# Side-chain recognition between a minibinder and a metallophosphoesterase

The target was a metallophosphoesterase from Bacillales.

Target sequence: MITNQKISLSNIVSQGEGIIVSDMGGEKVMLSITKGKYFNLGEMGGEIWDLMKGTIEVKQIISVLESIYQVDQEECEEQVLTFLSQLYDHELIKINY

Starting minibinder sequence: QLRLELDSYDASPIVVEYDPEDGAEPDEVEVNPSELKPFGDGQTVEKDGKRYRVEIVFAETRKGRPLRAAGRLTELQ

Predicted complex (target, then binder):
């Protein structure tokens, strides 16, 4: 198994605090006051964001996407892990044990 | 296929619309994010001892050219 040093399939994640969120034309847009940045997650990224309103396992996020989209399993895992790692790097999400 | 991309851009300054108490036209001012202190669950900020609700009022979508995103501060109480 190759692990991302930031996010792995067994991690439990949730939305970070202090982030202003809005739906704009089906795309999720966020403002982080502490980072001084806006972020656009797009439509699919917005769906992932909404799944993290409570705590959720990374593998469960992937399972939900596979149930909605016709995607290759390895590609889905790679893209989700990369995306969540980017969110984590920007302090937009938290890792819960 | 999946399209998972995170776009980011600077929020400085934030354009703010204030609603005056007397019903006059709202003013637009620019506020640096460093002047804001997040409060509570993140939908509220504090500035100069007063509390405001923050909301994003527009942003360019990925199909359009980014113009800028703007926030609105609405004074609480």

All structures and changes in binding described here were predicted by computation, and none was measured in an experiment.

## The binder's sheet and the surface around target L31

The first mutant, V45→M, was predicted to bind worse than the starting design, which remained the parent sequence. On the binder's fourth strand, V45 had only grazed target I33, and methionine found no lasting partner. Binder L67 gained a contact with target Y38, but binder I14, P38 and V54 parted from target L31, I33 and I20, respectively. The longer side chain may have disturbed the surrounding fit.

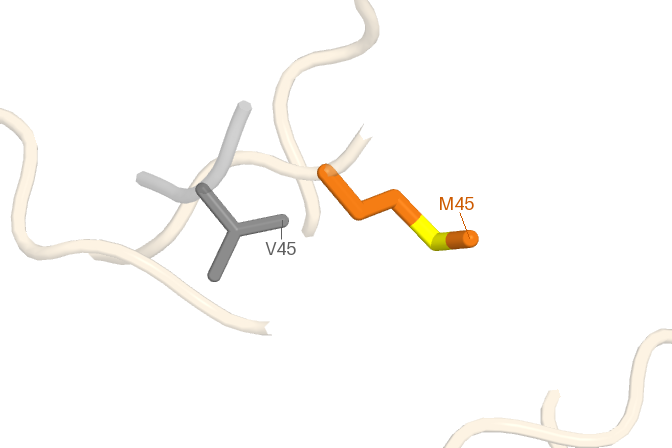
V45→M, with the old binder laid onto the new pose, the old side chain gray and the new one orange; target residues, blue in close-ups, are too distant to appear here. Each close-up shows one of several predicted models, with close polar atoms joined by dashes; the text counts only contacts that most of the models share.

Computed binding went up with L67→F + G71→L, and this mutant became the parent sequence. In a binder loop, L67 had lacked a steady partner, whereas F67 lay against target Y38. On the sixth strand, position 71 exchanged a backbone hydrogen bond to target Y38 for packing against target L31, which binder I14 and I56 ceased to contact. Both mutations brought nonpolar surface to residues suited to receive it, although this comparison could not divide the credit.

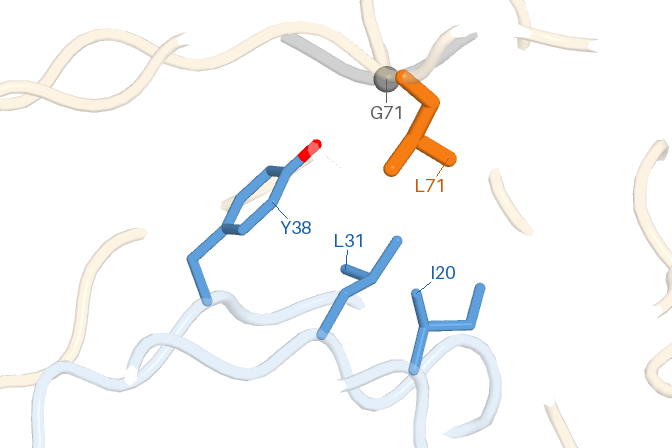
G71→L with target I20, L31 and Y38.

## The binder's N-terminal segment and target residues 38 to 41

With L6→D, computed binding fell steeply, and the mutation was discarded. The loop leucine had nestled among target F39, L41, F83, Q86 and L87, a largely hydrophobic site between a strand and a helix. The mutant could not be placed reliably on the target, so its contacts were unknown. The cost of stripping water from a carboxylate in such nonpolar surroundings was a likely cause.

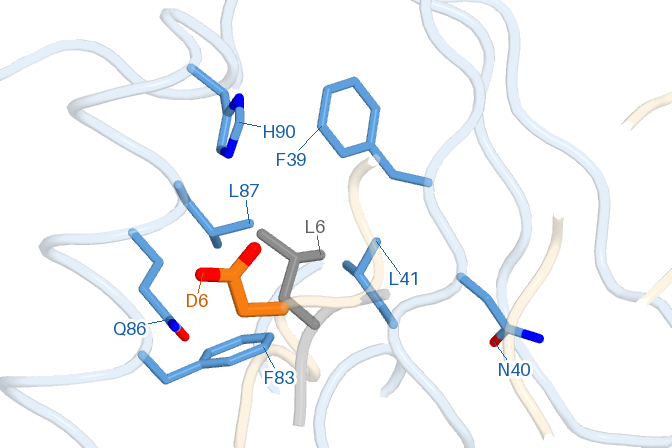
L6→D, laid onto the parent's pose, with target F39, N40, L41, F83, Q86, L87 and H90.

The mutant D7→E + I14→R was far less likely to bind than the parent sequence, by the model. On the binder's first strand, E7 preserved the main-chain hydrogen bond to target N40. On the second, I14 had brushed target L31 and Y38, while arginine made no stable contact; binder I56 also lost target M24. A charge beside that nonpolar patch may have been unfavorable, but these modest changes did not explain so large a drop.

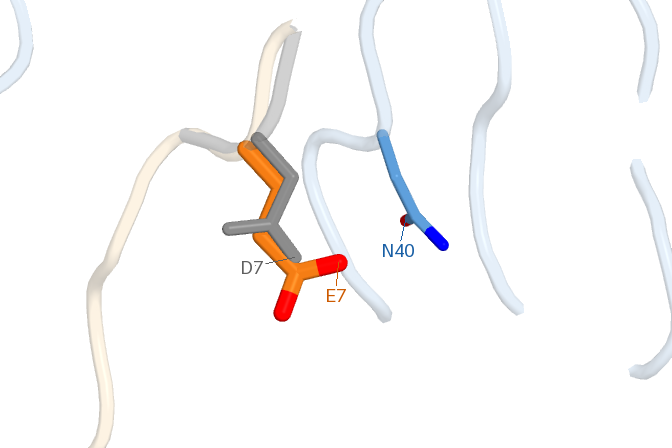
D7→E beside target N40.

## The target surface from E17 to M30

Predicted binding was much worse for I56→F + A59→W, both on the binder's fifth strand. I56 had touched target I20, S22, M24, V29, M30 and Y38, with a backbone hydrogen bond to S22, whereas F56 held none of these. Position 59 moved from target V29 to I20 and S22, former partners of the isoleucine. The binder shifted, its T61 reaching target M24 as its L36, V54 and A69 lost their packing. The aromatic pair seemed too bulky for the original arrangement.

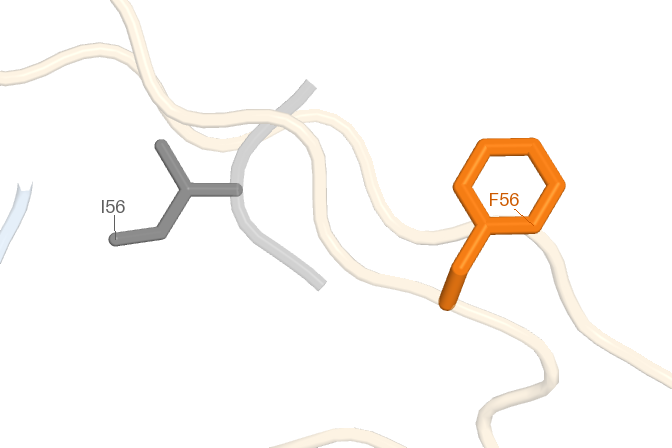
I56→F, with the old binder laid onto the new pose and no target residue near enough to draw.

G40→A made the binder more likely to bind, by the model, and was carried into the parent sequence. The loop glycine had made no persistent contact. Alanine rested against target E17 and formed a main-chain hydrogen bond with target G18. Because alanine allows fewer backbone conformations than glycine, it may have steadied the loop in a bonding position while adding a little packing surface.

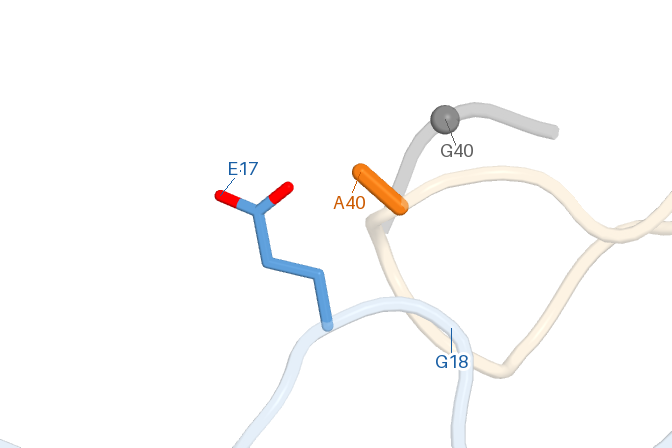
G40→A with target E17 and G18, the old binder laid onto the new pose.

Against this new parent, D7→R + A40→Q sharply lowered computed binding. R7 kept the backbone bond to target N40, packed against that residue and gained a salt bridge to target E27. Q40, however, gave up alanine's hold on target E17 and G18, and binder P38, V54 and I56 separated from target I33, I20 and V29, respectively. The added ion pair apparently could not offset these losses, although neither mutation was tested alone.

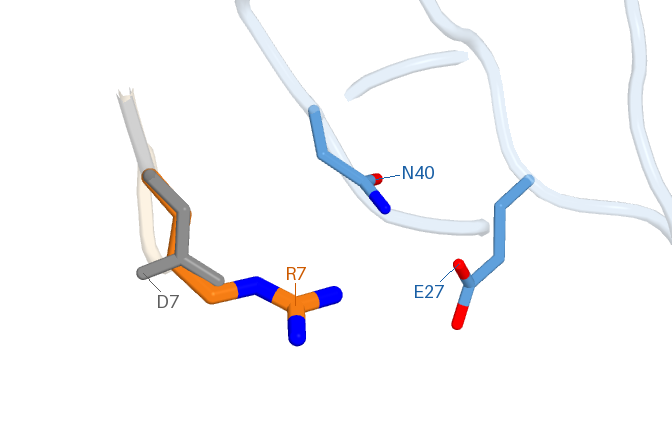
D7→R with target E27 and N40.

The pair D7→V + I56→V was predicted to bind worse. The backbone bond from binder position 7 to target N40 again survived. In the parent sequence, I56 spanned target I20, S22, V29, M30 and Y38, but valine, shorter by one carbon, retained only S22. Reduced hydrophobic coverage was a plausible explanation, with a contribution from V7 still possible.

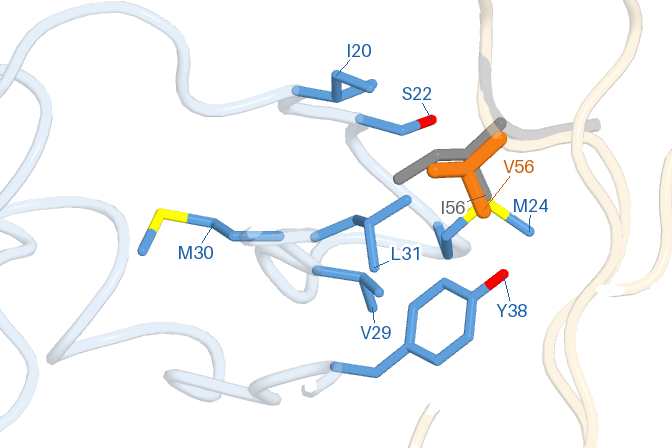
I56→V with target I20, S22, M24, V29, M30, L31 and Y38.

## Around target G36 and Y38

Computed binding went down with A11→Y. In the loop after the binder's first strand, alanine had fitted against target G36, K37 and Y38 and made a backbone hydrogen bond with G36. Tyrosine kept these interactions, reached target L31 and S32, and hydrogen-bonded to the S32 backbone. Binder G42 and Q43 also bonded to target V21, and binder P38 met target G18.

In exchange, binder A40 lost its bond to target G18, while binder P33 and I56 left target G36 and Y38, respectively. Accommodating the ring appeared to cost more than the new contacts repaid.

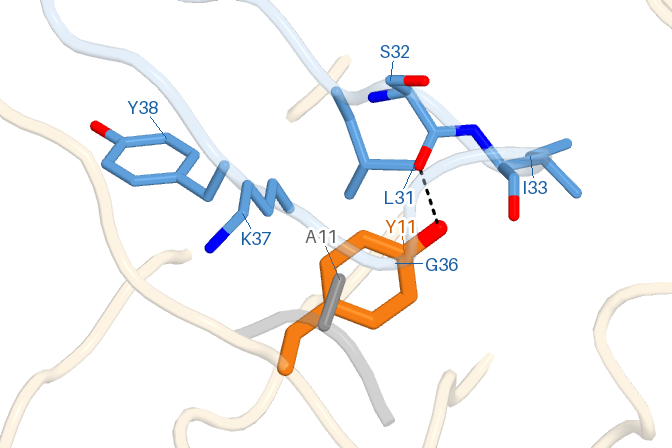
A11→Y with target L31, S32, I33, G36, K37 and Y38.

At the same position, A11→M was predicted to bind far worse than the parent sequence. Methionine maintained the backbone bond to target G36 but packed only against target Y38. Binder P33 again lost target G36, though binder I56 gained target L31. Both replacements suggested that alanine suited this close approach. Size alone did not set the penalty, since the larger tyrosine fared less badly, perhaps through its compensating contacts.

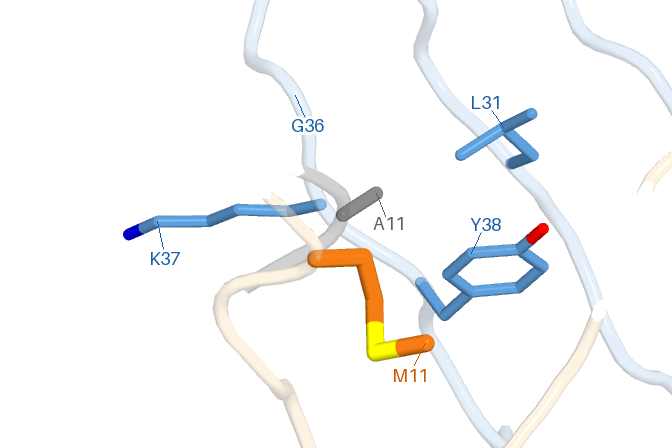
A11→M with target L31, G36, K37 and Y38.

## The strand face at target I20 and S22

The single mutant I56→W was less likely to bind, by the model. Tryptophan kept target I20 but exchanged target S22, V29, M30 and Y38 for L31 and I33. Binder F58 took up contacts with target I20 and S22, and binder L2 reached target Y69. Meanwhile, binder A40 came away from target E17 and G18, and binder V54 from target I20. Hydrophobic character alone thus seemed insufficient at position 56, where shape also mattered.

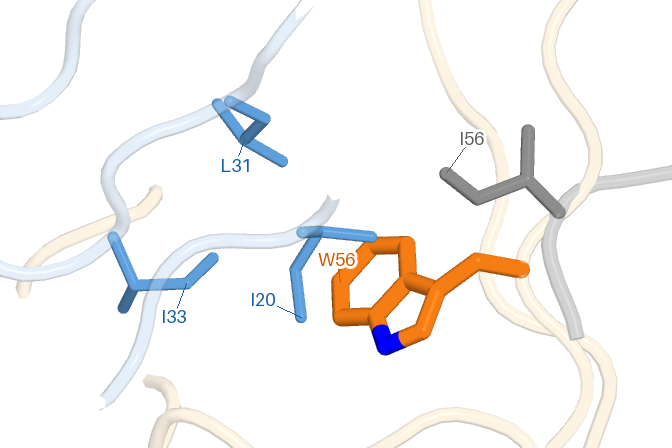
I56→W with target I20, L31 and I33, the old binder laid onto the new pose.

Y9→R + I56→A lowered computed binding. On the binder's first strand, R9 preserved the backbone bond to target Y38 but lost tyrosine's packing against it, and A56 only skimmed target S22. The pose changed, bringing binder V57 to target V21 and S22 while binder A11, P38 and A40 lost packing. Removing nonpolar surface at either mutated site could have prompted the shift.

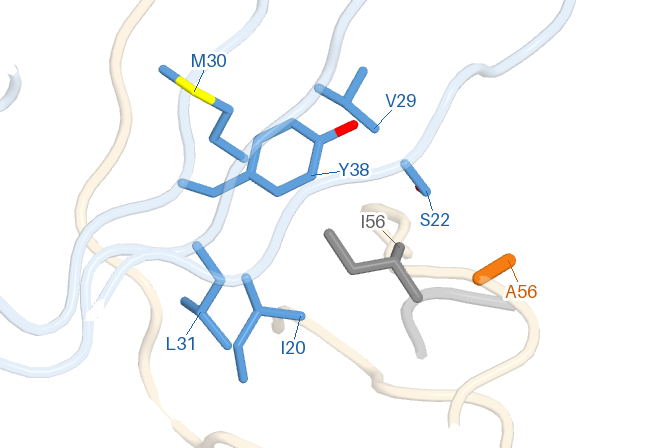
I56→A with target I20, S22, V29, M30, L31 and Y38.

## The binder loops flanking the sheet

The mutant F39→Q was predicted to bind better and became the parent sequence. Both phenylalanine and glutamine made only glancing contact with target G18, so the contacts did not explain the gain. A polar residue may simply have suited this binder loop better, next to A40.

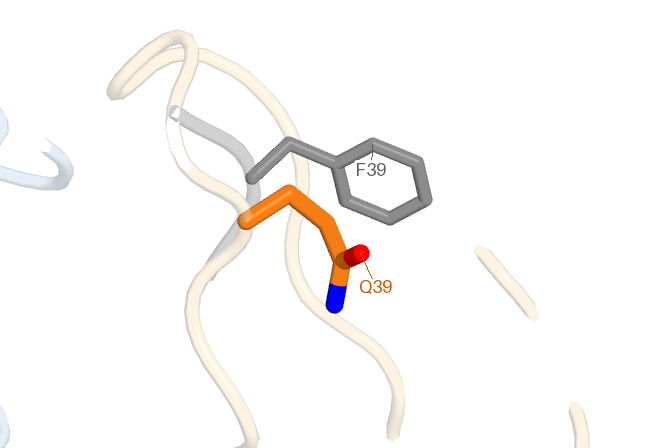
F39→Q, with no target residue close enough to be shown.

A11→P sent computed binding far down. Proline made only faint contact with target K35, G36 and K37, and alanine's backbone bond to G36 disappeared. Proline has no amide hydrogen to donate and restricts the main chain, either of which could have broken that bond. Binder A40 also lost target E17 and G18, and new packing by binder Y9, I14 and P38 did not make up the difference.

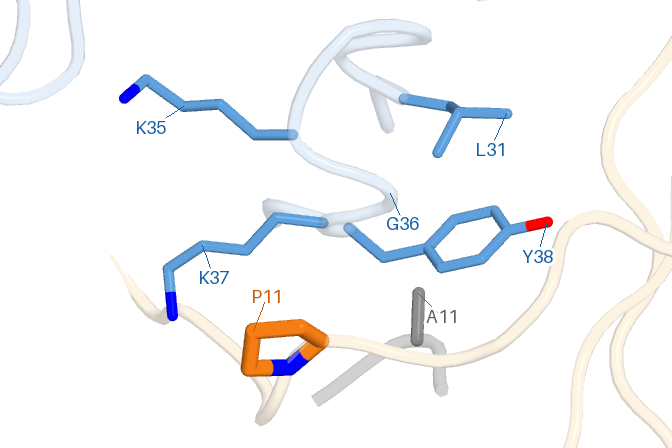
A11→P with target L31, K35, G36, K37 and Y38.

By the model, F67→V was much less likely to bind. Phenylalanine had leaned on target Y38, whereas valine had no consistent partner. Binder P33 and A40 lost packing against target G36 and E17, respectively, and binder T61 lost its hydrogen bond to target N40, although binder I56 and F58 gained contacts. Since leucine had also lacked a steady contact here in the starting design, the reach and flat face of an aromatic ring probably mattered.

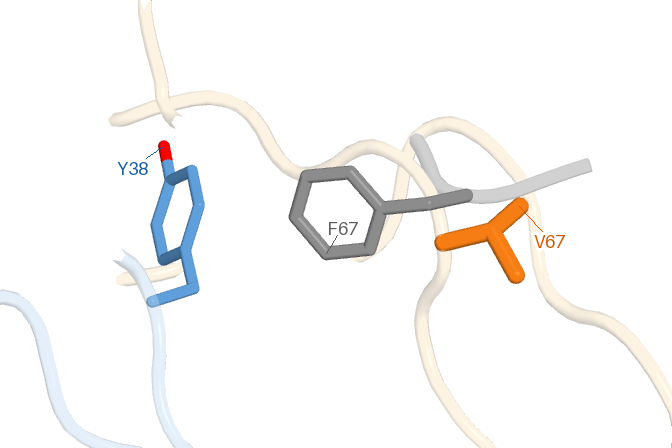
F67→V beside target Y38.

P38→S + I56→A was predicted to bind worse, leaving the parent sequence unchanged. Binder position 38 traded packing against target I33 for a hydrogen bond to the backbone of target G18. A56 again scarcely reached target S22; binder F58 gained target M24, and binder T61 lost its bond to target N40. The decline was consistent with an underfilled site at position 56, though the serine's share could not be separated.

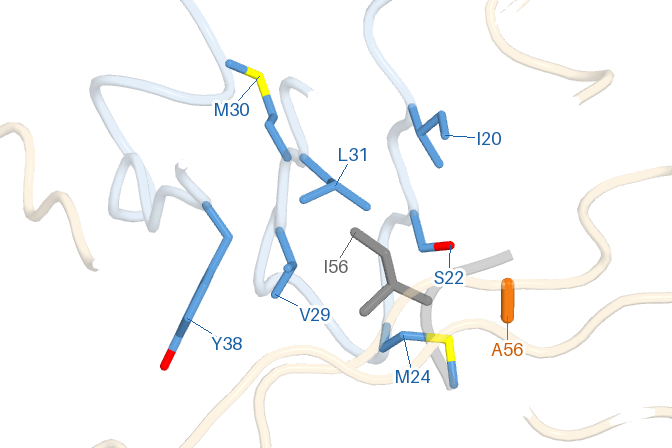
I56→A with target I20, S22, M24, V29, M30, L31 and Y38.

## The interface as a whole

The best design carried F39→Q + G40→A + L67→F + G71→L. It was predicted to bind far better than the starting design, and its interface was modelled with confidence.

Final sequence: QLRLELDSYDASPIVVEYDPEDGAEPDEVEVNPSELKPQADGQTVEKDGKRYRVEIVFAETRKGRPFRAALRLTELQ

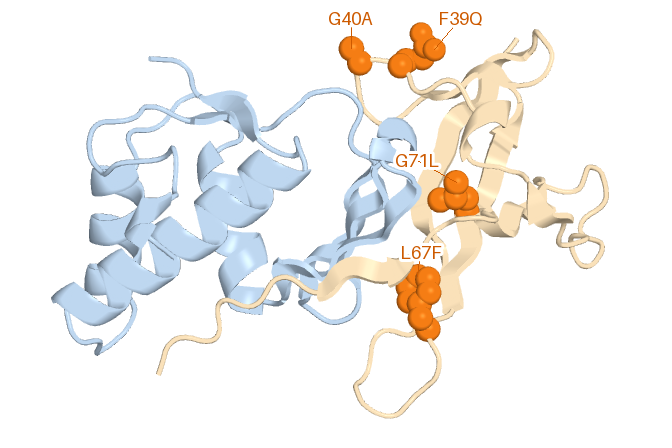
The whole final complex, with the target pale blue, the binder pale orange and the side chains changed by F39→Q, G40→A, L67→F and G71→L as orange spheres.

The predictions favored a binder that combined hydrophobic anchoring with backbone pairing. Binder L2, L4 and L6 covered the mostly helical target surface that included M44, I48, F83 and L87; only L6 was varied, and aspartate there was strongly disfavored. Binder D7, Y9 and A11 paired through their main chains with target N40, Y38 and G36. Position 11 did best with a small residue able to keep that bond, and alanine outranked tyrosine, methionine and proline.

Across the target's strands, the predictions favored a medium-sized, branched isoleucine at binder position 56, although only its replacement by tryptophan was tested alone. They also favored an aromatic F67 against target Y38, accompanied by L71 against target L31, whose separate value was not established. Beside target E17 and G18, the preferred binder loop had a polar Q39 and a compact A40. The changes to avoid were charge in the hydrophobic anchor, extra bulk at close-fitting positions, and new hydrogen bonds or salt bridges that came with a loss of existing packing.